Client: My target is a DUF1876 domain-containing protein from Catellatospora, possibly just one domain of it.

Target sequence: MANRTRWIIELDIEEDSEERSTYAVARLRRDGAVLEATGTAHRHPRDLDLARVGDDLAAARALVELASALQTDAGQVLEKFGANPPPQP

Starting nanobody: QVQLQESGGGLVQPGGSLRLSCAASGRIPSSRFMSWFRQAPGKEREFVATASVARNIKFYADSVQGRFTVSRDNAKNTVYLQMNSLKPEDTAVYYCAISRGLGGEDSVTYWGQGTQVTVSS

This is the structural model for those sequences.
């Protein structure tokens, strides 16, 4: 078996038609903790009322926030070890 | 220079709720996190929850996920920890902290003084 790590990201999406808003929460469970990021999409009253567009936008925004958190975490680890990759010959 | 003041600790019965507050007395860079740690008697201090100052990012220890909610009030420069469904195992001194990232204590740049939470019949 190859040395592999598998992560599962769960997305929970909630639509609020009264507020014309969609909310997404992305959750990544890792190392005994849960990283949680949220995204929203707000539909103008004159926009097309397609639920899927709101879902896609909110989910994408949540995933962007999650990616940012992972980059921050990686940066903190690298700062602990000097922050630079080894020089190339 | 940042100083942190925790409040809201106390004695509560199992199943009860408590809300901790932590006010910061200085400017916190938007790239930072406001975090909660706790230390039970005879144990190492452990991570509980954190919220990004500027972004929609929260991080929870598995032991508190679903029961605790971290939140921020930007106008008051304050982080909160809403603790629901409290268990005797949640008994600890709770510390507010400012951190550079999602790592454990190594990323902490400022610590508060701590507030005692006791969950007991």
């Amino acid at each position: 078996m190859a040395n592999r790590t598998r992560w599962i990201i769960e997305l929970d999406i909630e639509e609020d038609s009264e507020e014309r808003s969609t909310y997404a929460v992305a959750r990544l469970r890792r190392d005994g903790a849960v990283l949680e990021a949220t995204g929203t999409a707000h539909r103008h009253p004159r926009d097309l009322d397609l639920a899927r567009v709101g879902d896609d936008l909110a989910a994408a925004r949540a995933l962007v926030e999650l990616a940012s958190a992972l980059q921050t975490d990686a940066g903190q680890v690298l700062e602990k070890f000097g922050a630079n990759p080894p020089p190339q010959p | 220079q940042v100083q942190l003041q925790e409040s809201g600790g106390g004695l509560v019965q199992p199943g009860g709720s408590l809300r901790l507050s932590c006010a910061a007395s200085g400017r916190i860079p938007s790239s930072r996190f406001m975090s909660w740690f706790r230390q039970a008697p005879g144990k190492e201090r452990e991570f509980v929850a954190t919220a990004s100052v500027a972004r929609n990012i929260k991080f929870y220890a598995d032991s508190v996920q679903g029961r605790f909610t971290v939140s921020r009030d930007n106008a008051k420069n304050t982080v909160y920890l809403q603790m629901n469904s409290l268990k005797p195992e949640d008994t600890a001194v709770y510390y507010c902290a400012i951190s550079r990232g999602l790592g454990g204590e190594d990323s902490v740049t400022y610590w508060g003084q701590g507030t005692q939470v006791t969950v007991s019949s």

How does the nanobody sit?

Consultant: The structures and binding outcomes here are all computed, not measured. Numbering runs sequentially along each chain, with no antibody scheme.

The binder's CDR2 and adjoining framework run along a target strand: N56, K58 and Y60 form backbone hydrogen bonds with the target's T38, E36 and V34, while D62 makes a salt bridge to its R29. Against the target's helical surface, the binder's R55 pairs with E65, I57 rests on E65 and A69, and F33 meets T72. From CDR3, L102 lies against the target's A69 and D73, and D106 pairs with its K80.

Each step compares a replacement in the binder with the parent, meaning the best design so far.

Client: What does S107G do?

Consultant: Computed binding stays about level. This CDR3 serine only grazes the target's Q76, and glycine does likewise, so the side chain seems to contribute little here. The parent keeps S107.

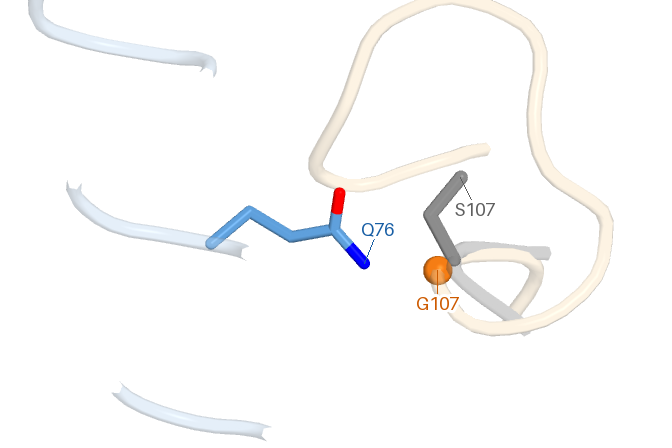
S107G near the target's Q76, with the old side chain gray, the new one orange and target residues blue. Only one of the repeated predictions is pictured each time, with dashes for its possible hydrogen bonds; the discussion ignores those that don't recur across predictions.

Client: And R55I?

Consultant: It is expected to reduce affinity sharply. In CDR2, R55 lies against the target's E65, forms a salt bridge with it and hydrogen-bonds to S68. Isoleucine offers neither charge nor a side-chain donor, which probably explains the loss, though the variant cannot be placed reliably on the target. R55 stays.

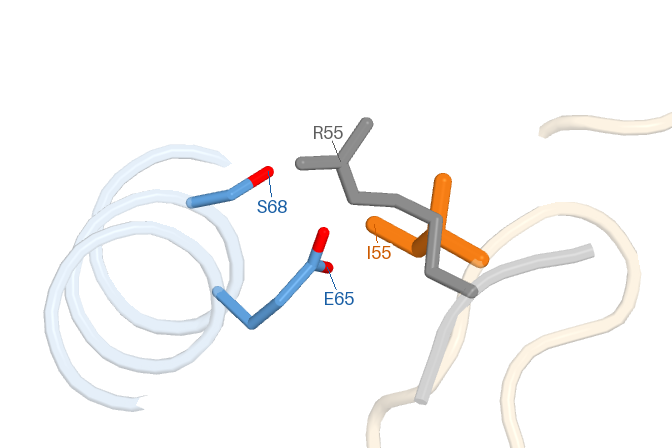
R55I with the target's E65 and S68.

Client: What about G101N?

Consultant: Computed binding goes down steeply, so G101 is retained. This CDR3 glycine just brushes the target's Q76, and the asparagine variant has no dependable placement. So faint a contact does not explain the drop. Perhaps the loop needs glycine's flexibility or lacks room for a side chain.

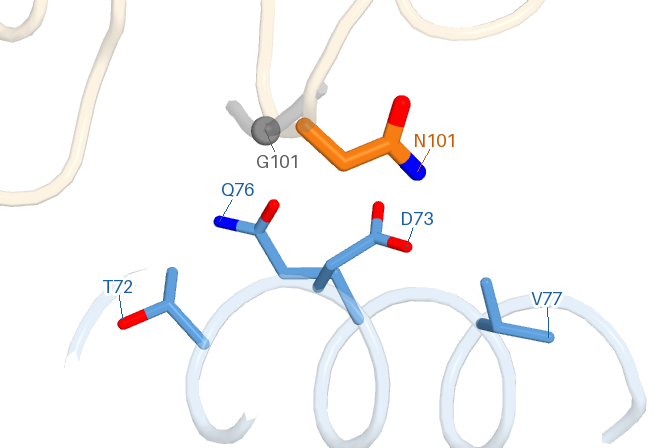
G101N with the target's T72, D73, Q76 and V77.

Client: How does K58V fare?

Consultant: It is expected to reduce affinity, and the parent keeps lysine. K58, in CDR2, bonds backbone to backbone with the target's E36. Valine could in principle do the same, yet how the variant docks is uncertain, leaving the cause open.

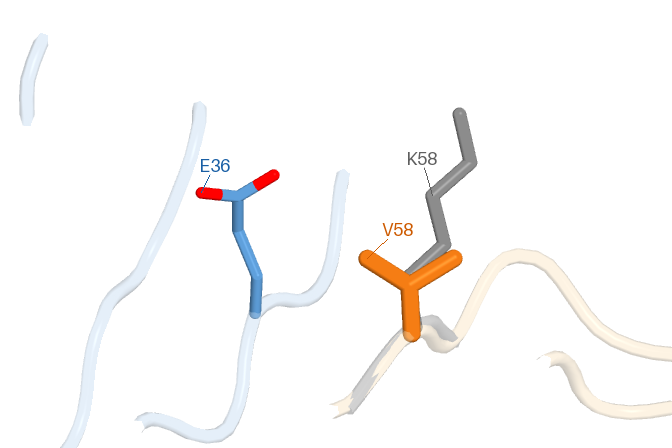
K58V beside the target's E36.

Client: What happens with G103K?

Consultant: Computed binding hardly moves. G103, in CDR3, has no lasting contact with the target, whereas lysine reaches the backbone of the target's D31 with a hydrogen bond. An exposed bond from a flexible side chain may barely repay the cost of displacing water. Lysine is not adopted.

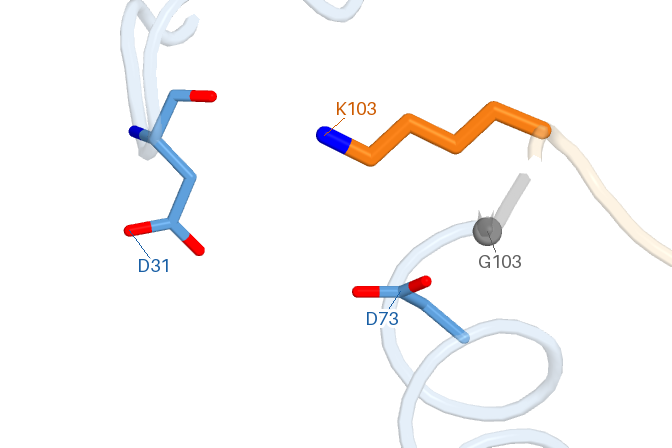
G103K with the target's D31 and D73.

Client: And F59V?

Consultant: Computed binding goes up, and this becomes the parent. In CDR2, F59 spreads across the target's A33, V34 and L35. Valine touches only L35, and the binder's D62 also loses its contact with A33. Despite touching less, a compact side chain with valine's preference for strands may let the paired backbones settle together better.

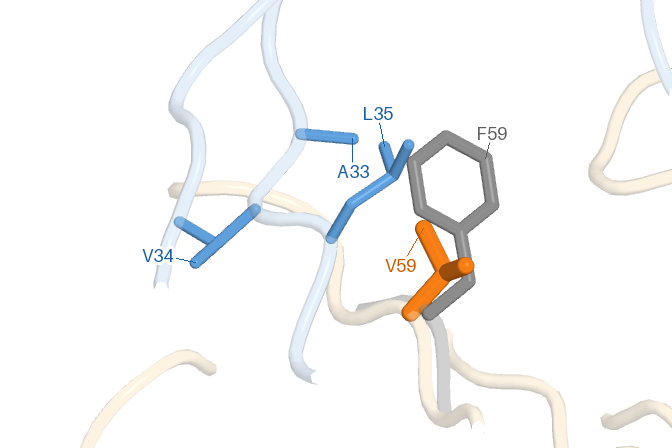
F59V with the target's A33, V34 and L35.

Client: What does R100S do?

Consultant: Expected affinity is much the same. R100, in CDR3, skims the target's T72 and Q76, while serine hydrogen-bonds to Q76 through both backbone and side chain. Those bonds may simply replace bonds to water. The parent keeps R100.

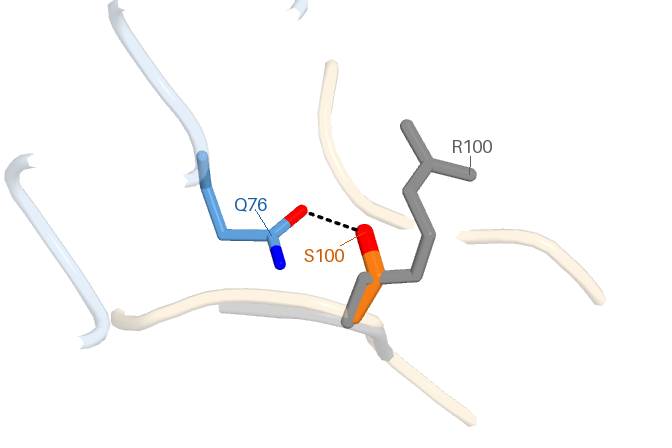
R100S beside the target's Q76.

Client: How about I57R?

Consultant: Computed binding goes down heavily. In this parent, I57 of CDR2 nestles among the target's A37, E65 and A69, between strand and helix. No trustworthy arrangement emerges with arginine. A long, charged side chain probably fits poorly in a space partly lined by alanines, even with a glutamate nearby. I57 remains.

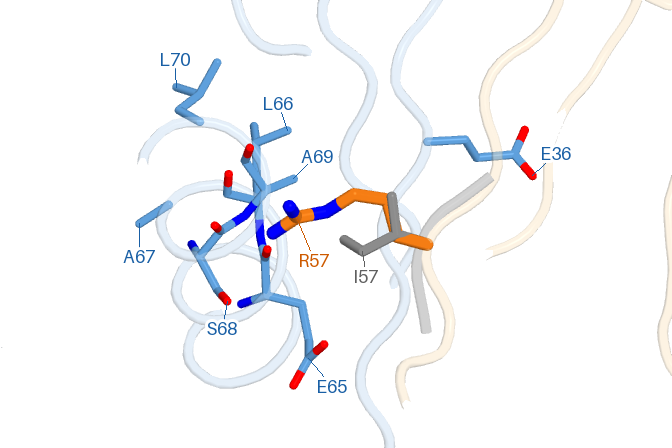
I57R laid onto the parent's pose, with the target's E36 and E65 through L70.

Client: What comes of N56H?

Consultant: This replacement is expected to enhance affinity and is carried forward. Both residues at this CDR2 position use their backbone to hydrogen-bond with the target's T38 and E65. Asparagine also leans on T38, whereas histidine lies against E65. Elsewhere, the binder's S107 settles against the target's Q76. The ring's broader surface against E65 plausibly helps.

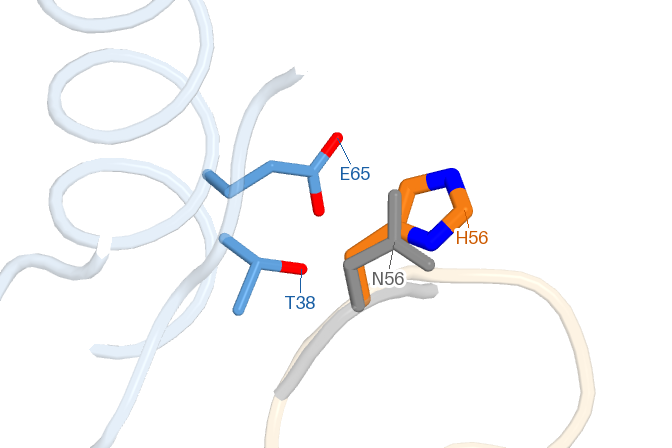
N56H with the target's T38 and E65.

Client: And I57Y?

Consultant: Computed binding goes down, so isoleucine stays. Tyrosine keeps the contacts with the target's A37 and A69, gives up E65, and adds S68 and a hydrogen bond to T72. Meanwhile, the binder's R55 stops resting against the target's E65, and its L102 loses contact with L35. The bulky ring seems to disturb its neighbors more than the new bond repays.

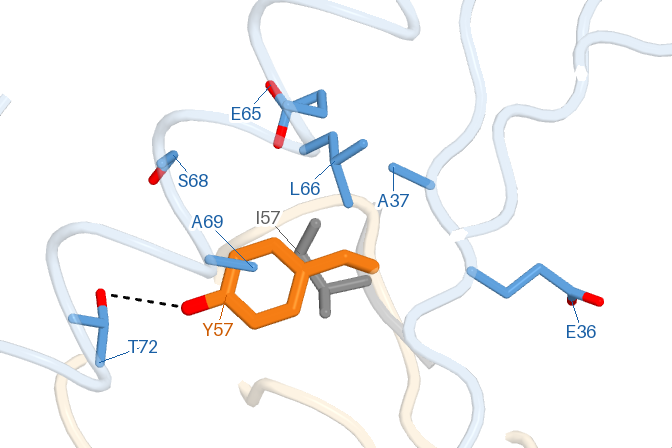
I57Y with target residues including A37, E65, S68, A69 and T72.

Client: What about D106L?

Consultant: It is expected to reduce affinity. D106, in CDR3, both lies against the target's K80 and forms a salt bridge with it. Leucine preserves the touch but loses the charge pairing, suggesting that the negative charge is what counts. The parent keeps D106.

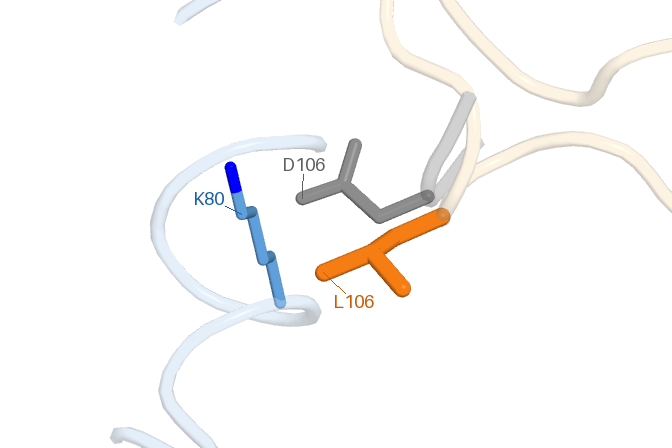
D106L beside the target's K80.

Client: How does H56F compare?

Consultant: Computed binding holds steady, and H56 remains. Phenylalanine retains the backbone bonds to the target's T38 and E65, and lies against both residues. Since either ring serves, the earlier gain over asparagine probably reflects shape more than histidine's polar atoms.

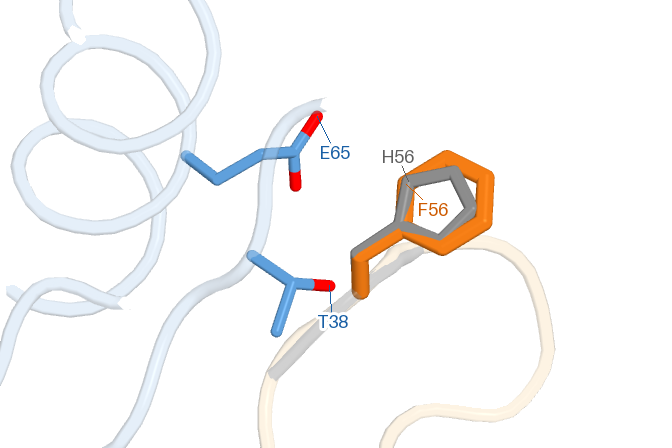
H56F with the target's T38 and E65.

Client: And R100A?

Consultant: No real change in affinity is expected. In the current parent, R100 touches the target's Q76 and hydrogen-bonds to it, while alanine keeps only the touch. As with serine, the long side chain appears dispensable in this setting, though the parent retains it.

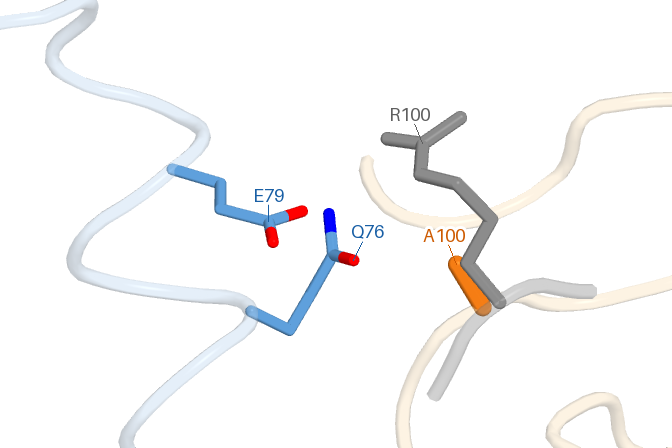
R100A with the target's Q76 and E79.

Client: What does S107D do?

Consultant: It leaves computed binding about where it is. Serine rests on the target's Q76. Aspartate instead forms a salt bridge with the target's K80, but the binder's D106 loses its own bridge to that lysine. The new charge also sits near the target's negative D73. This looks like an exchange of partners with no net benefit, and S107 stays.

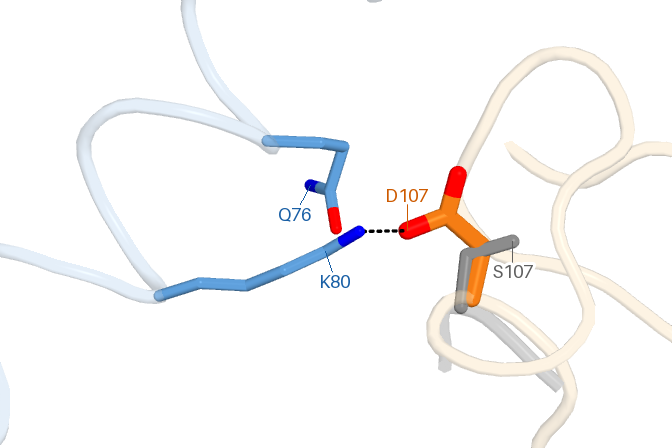
S107D with the target's Q76 and K80.

Client: What about V59F?

Consultant: Restoring phenylalanine is expected to reduce affinity, so valine stays. The ring again covers the target's A33 and V34 as well as L35, and the binder's D62 regains A33, but I57 loses touch with the target's A37. This agrees with the opposite replacement and suggests that bulk here compromises the neighboring fit.

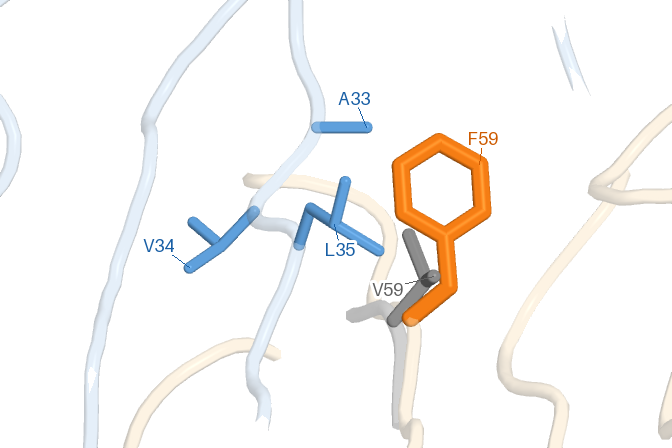
V59F with the target's A33, V34 and L35.

Client: And G103S?

Consultant: Computed binding goes up, making this the new parent. Glycine here only grazes the target's D73, and serine has no persistent contact at all. The changes lie elsewhere in CDR3: R100 gains a salt bridge with the target's E79, and S107 goes from resting on Q76 to hydrogen-bonding with it. Serine may favor a loop shape that presents these neighbors well. Lysine gives no such gain, so merely replacing glycine seems insufficient.

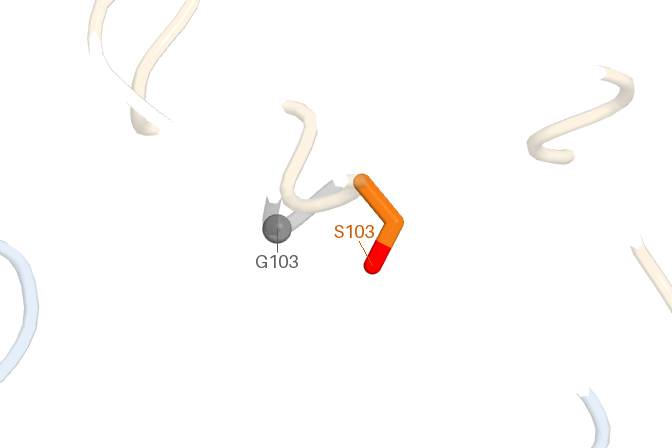
G103S, with no target residue close enough to be drawn.

Client: How does I57L fare?

Consultant: Expected affinity is essentially unchanged, and I57 is kept. In this parent, isoleucine touches the target's E65 and A69, while leucine touches A37 and A69. Set beside arginine and tyrosine, this suggests a space suited to a medium-sized aliphatic side chain, with some freedom in its branching.

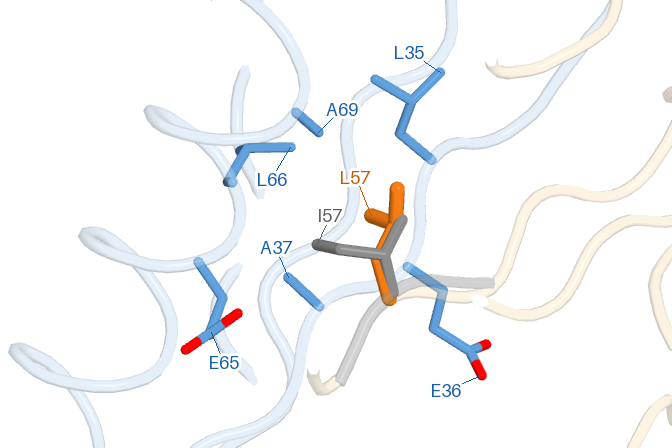
I57L with target residues including A37, E65 and A69.

Client: Which design comes out best?

Consultant: The one carrying N56H+F59V+G103S. Its computed binding is far above that of the starting design, and its interface is modeled with confidence.

Final sequence: QVQLQESGGGLVQPGGSLRLSCAASGRIPSSRFMSWFRQAPGKEREFVATASVARHIKVYADSVQGRFTVSRDNAKNTVYLQMNSLKPEDTAVYYCAISRGLSGEDSVTYWGQGTQVTVSS

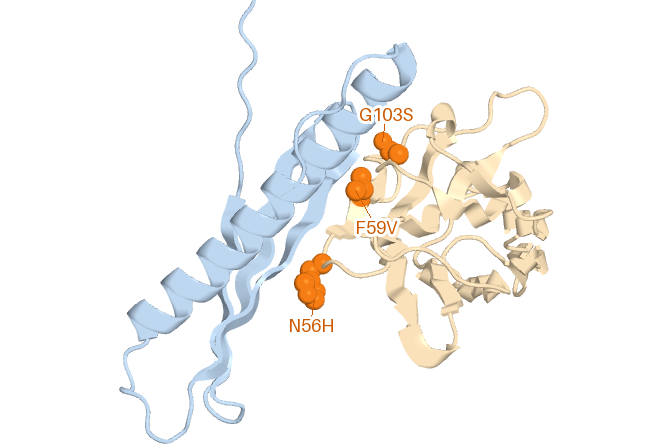
The whole final complex, with the target pale blue, the binder pale orange and the side chains that differ from the start as orange spheres.

Client: So what does this target want from a binder?

Consultant: The predictions favor backbone pairing along the target's V34, E36 and T38, supported by close-fitting side chains. On the binder, that means a ring such as histidine or phenylalanine at 56, isoleucine or leucine at 57 against the target's A69, and compact valine at 59 against its L35. Lysine is preferred to valine at 58, for unclear reasons.

They also favor complementary charges: the binder's R55 for the target's E65, and D106 for its K80. In CDR3, glycine at 101 and serine at 103 are preferred, possibly for loop shape. Positions 100 and 107 tolerate the replacements tried, although those precede the contacts gained with S103. The binder's F33, Y60, D62, Q65 and L102 also form part of the interface, but no step tests them.

The predictions argue against arginine or tyrosine at 57, phenylalanine at 59, asparagine at 101, and trading the charges at 55 or 106 for hydrophobic side chains. An extra contact or hydrogen bond alone is no assurance that computed binding goes up.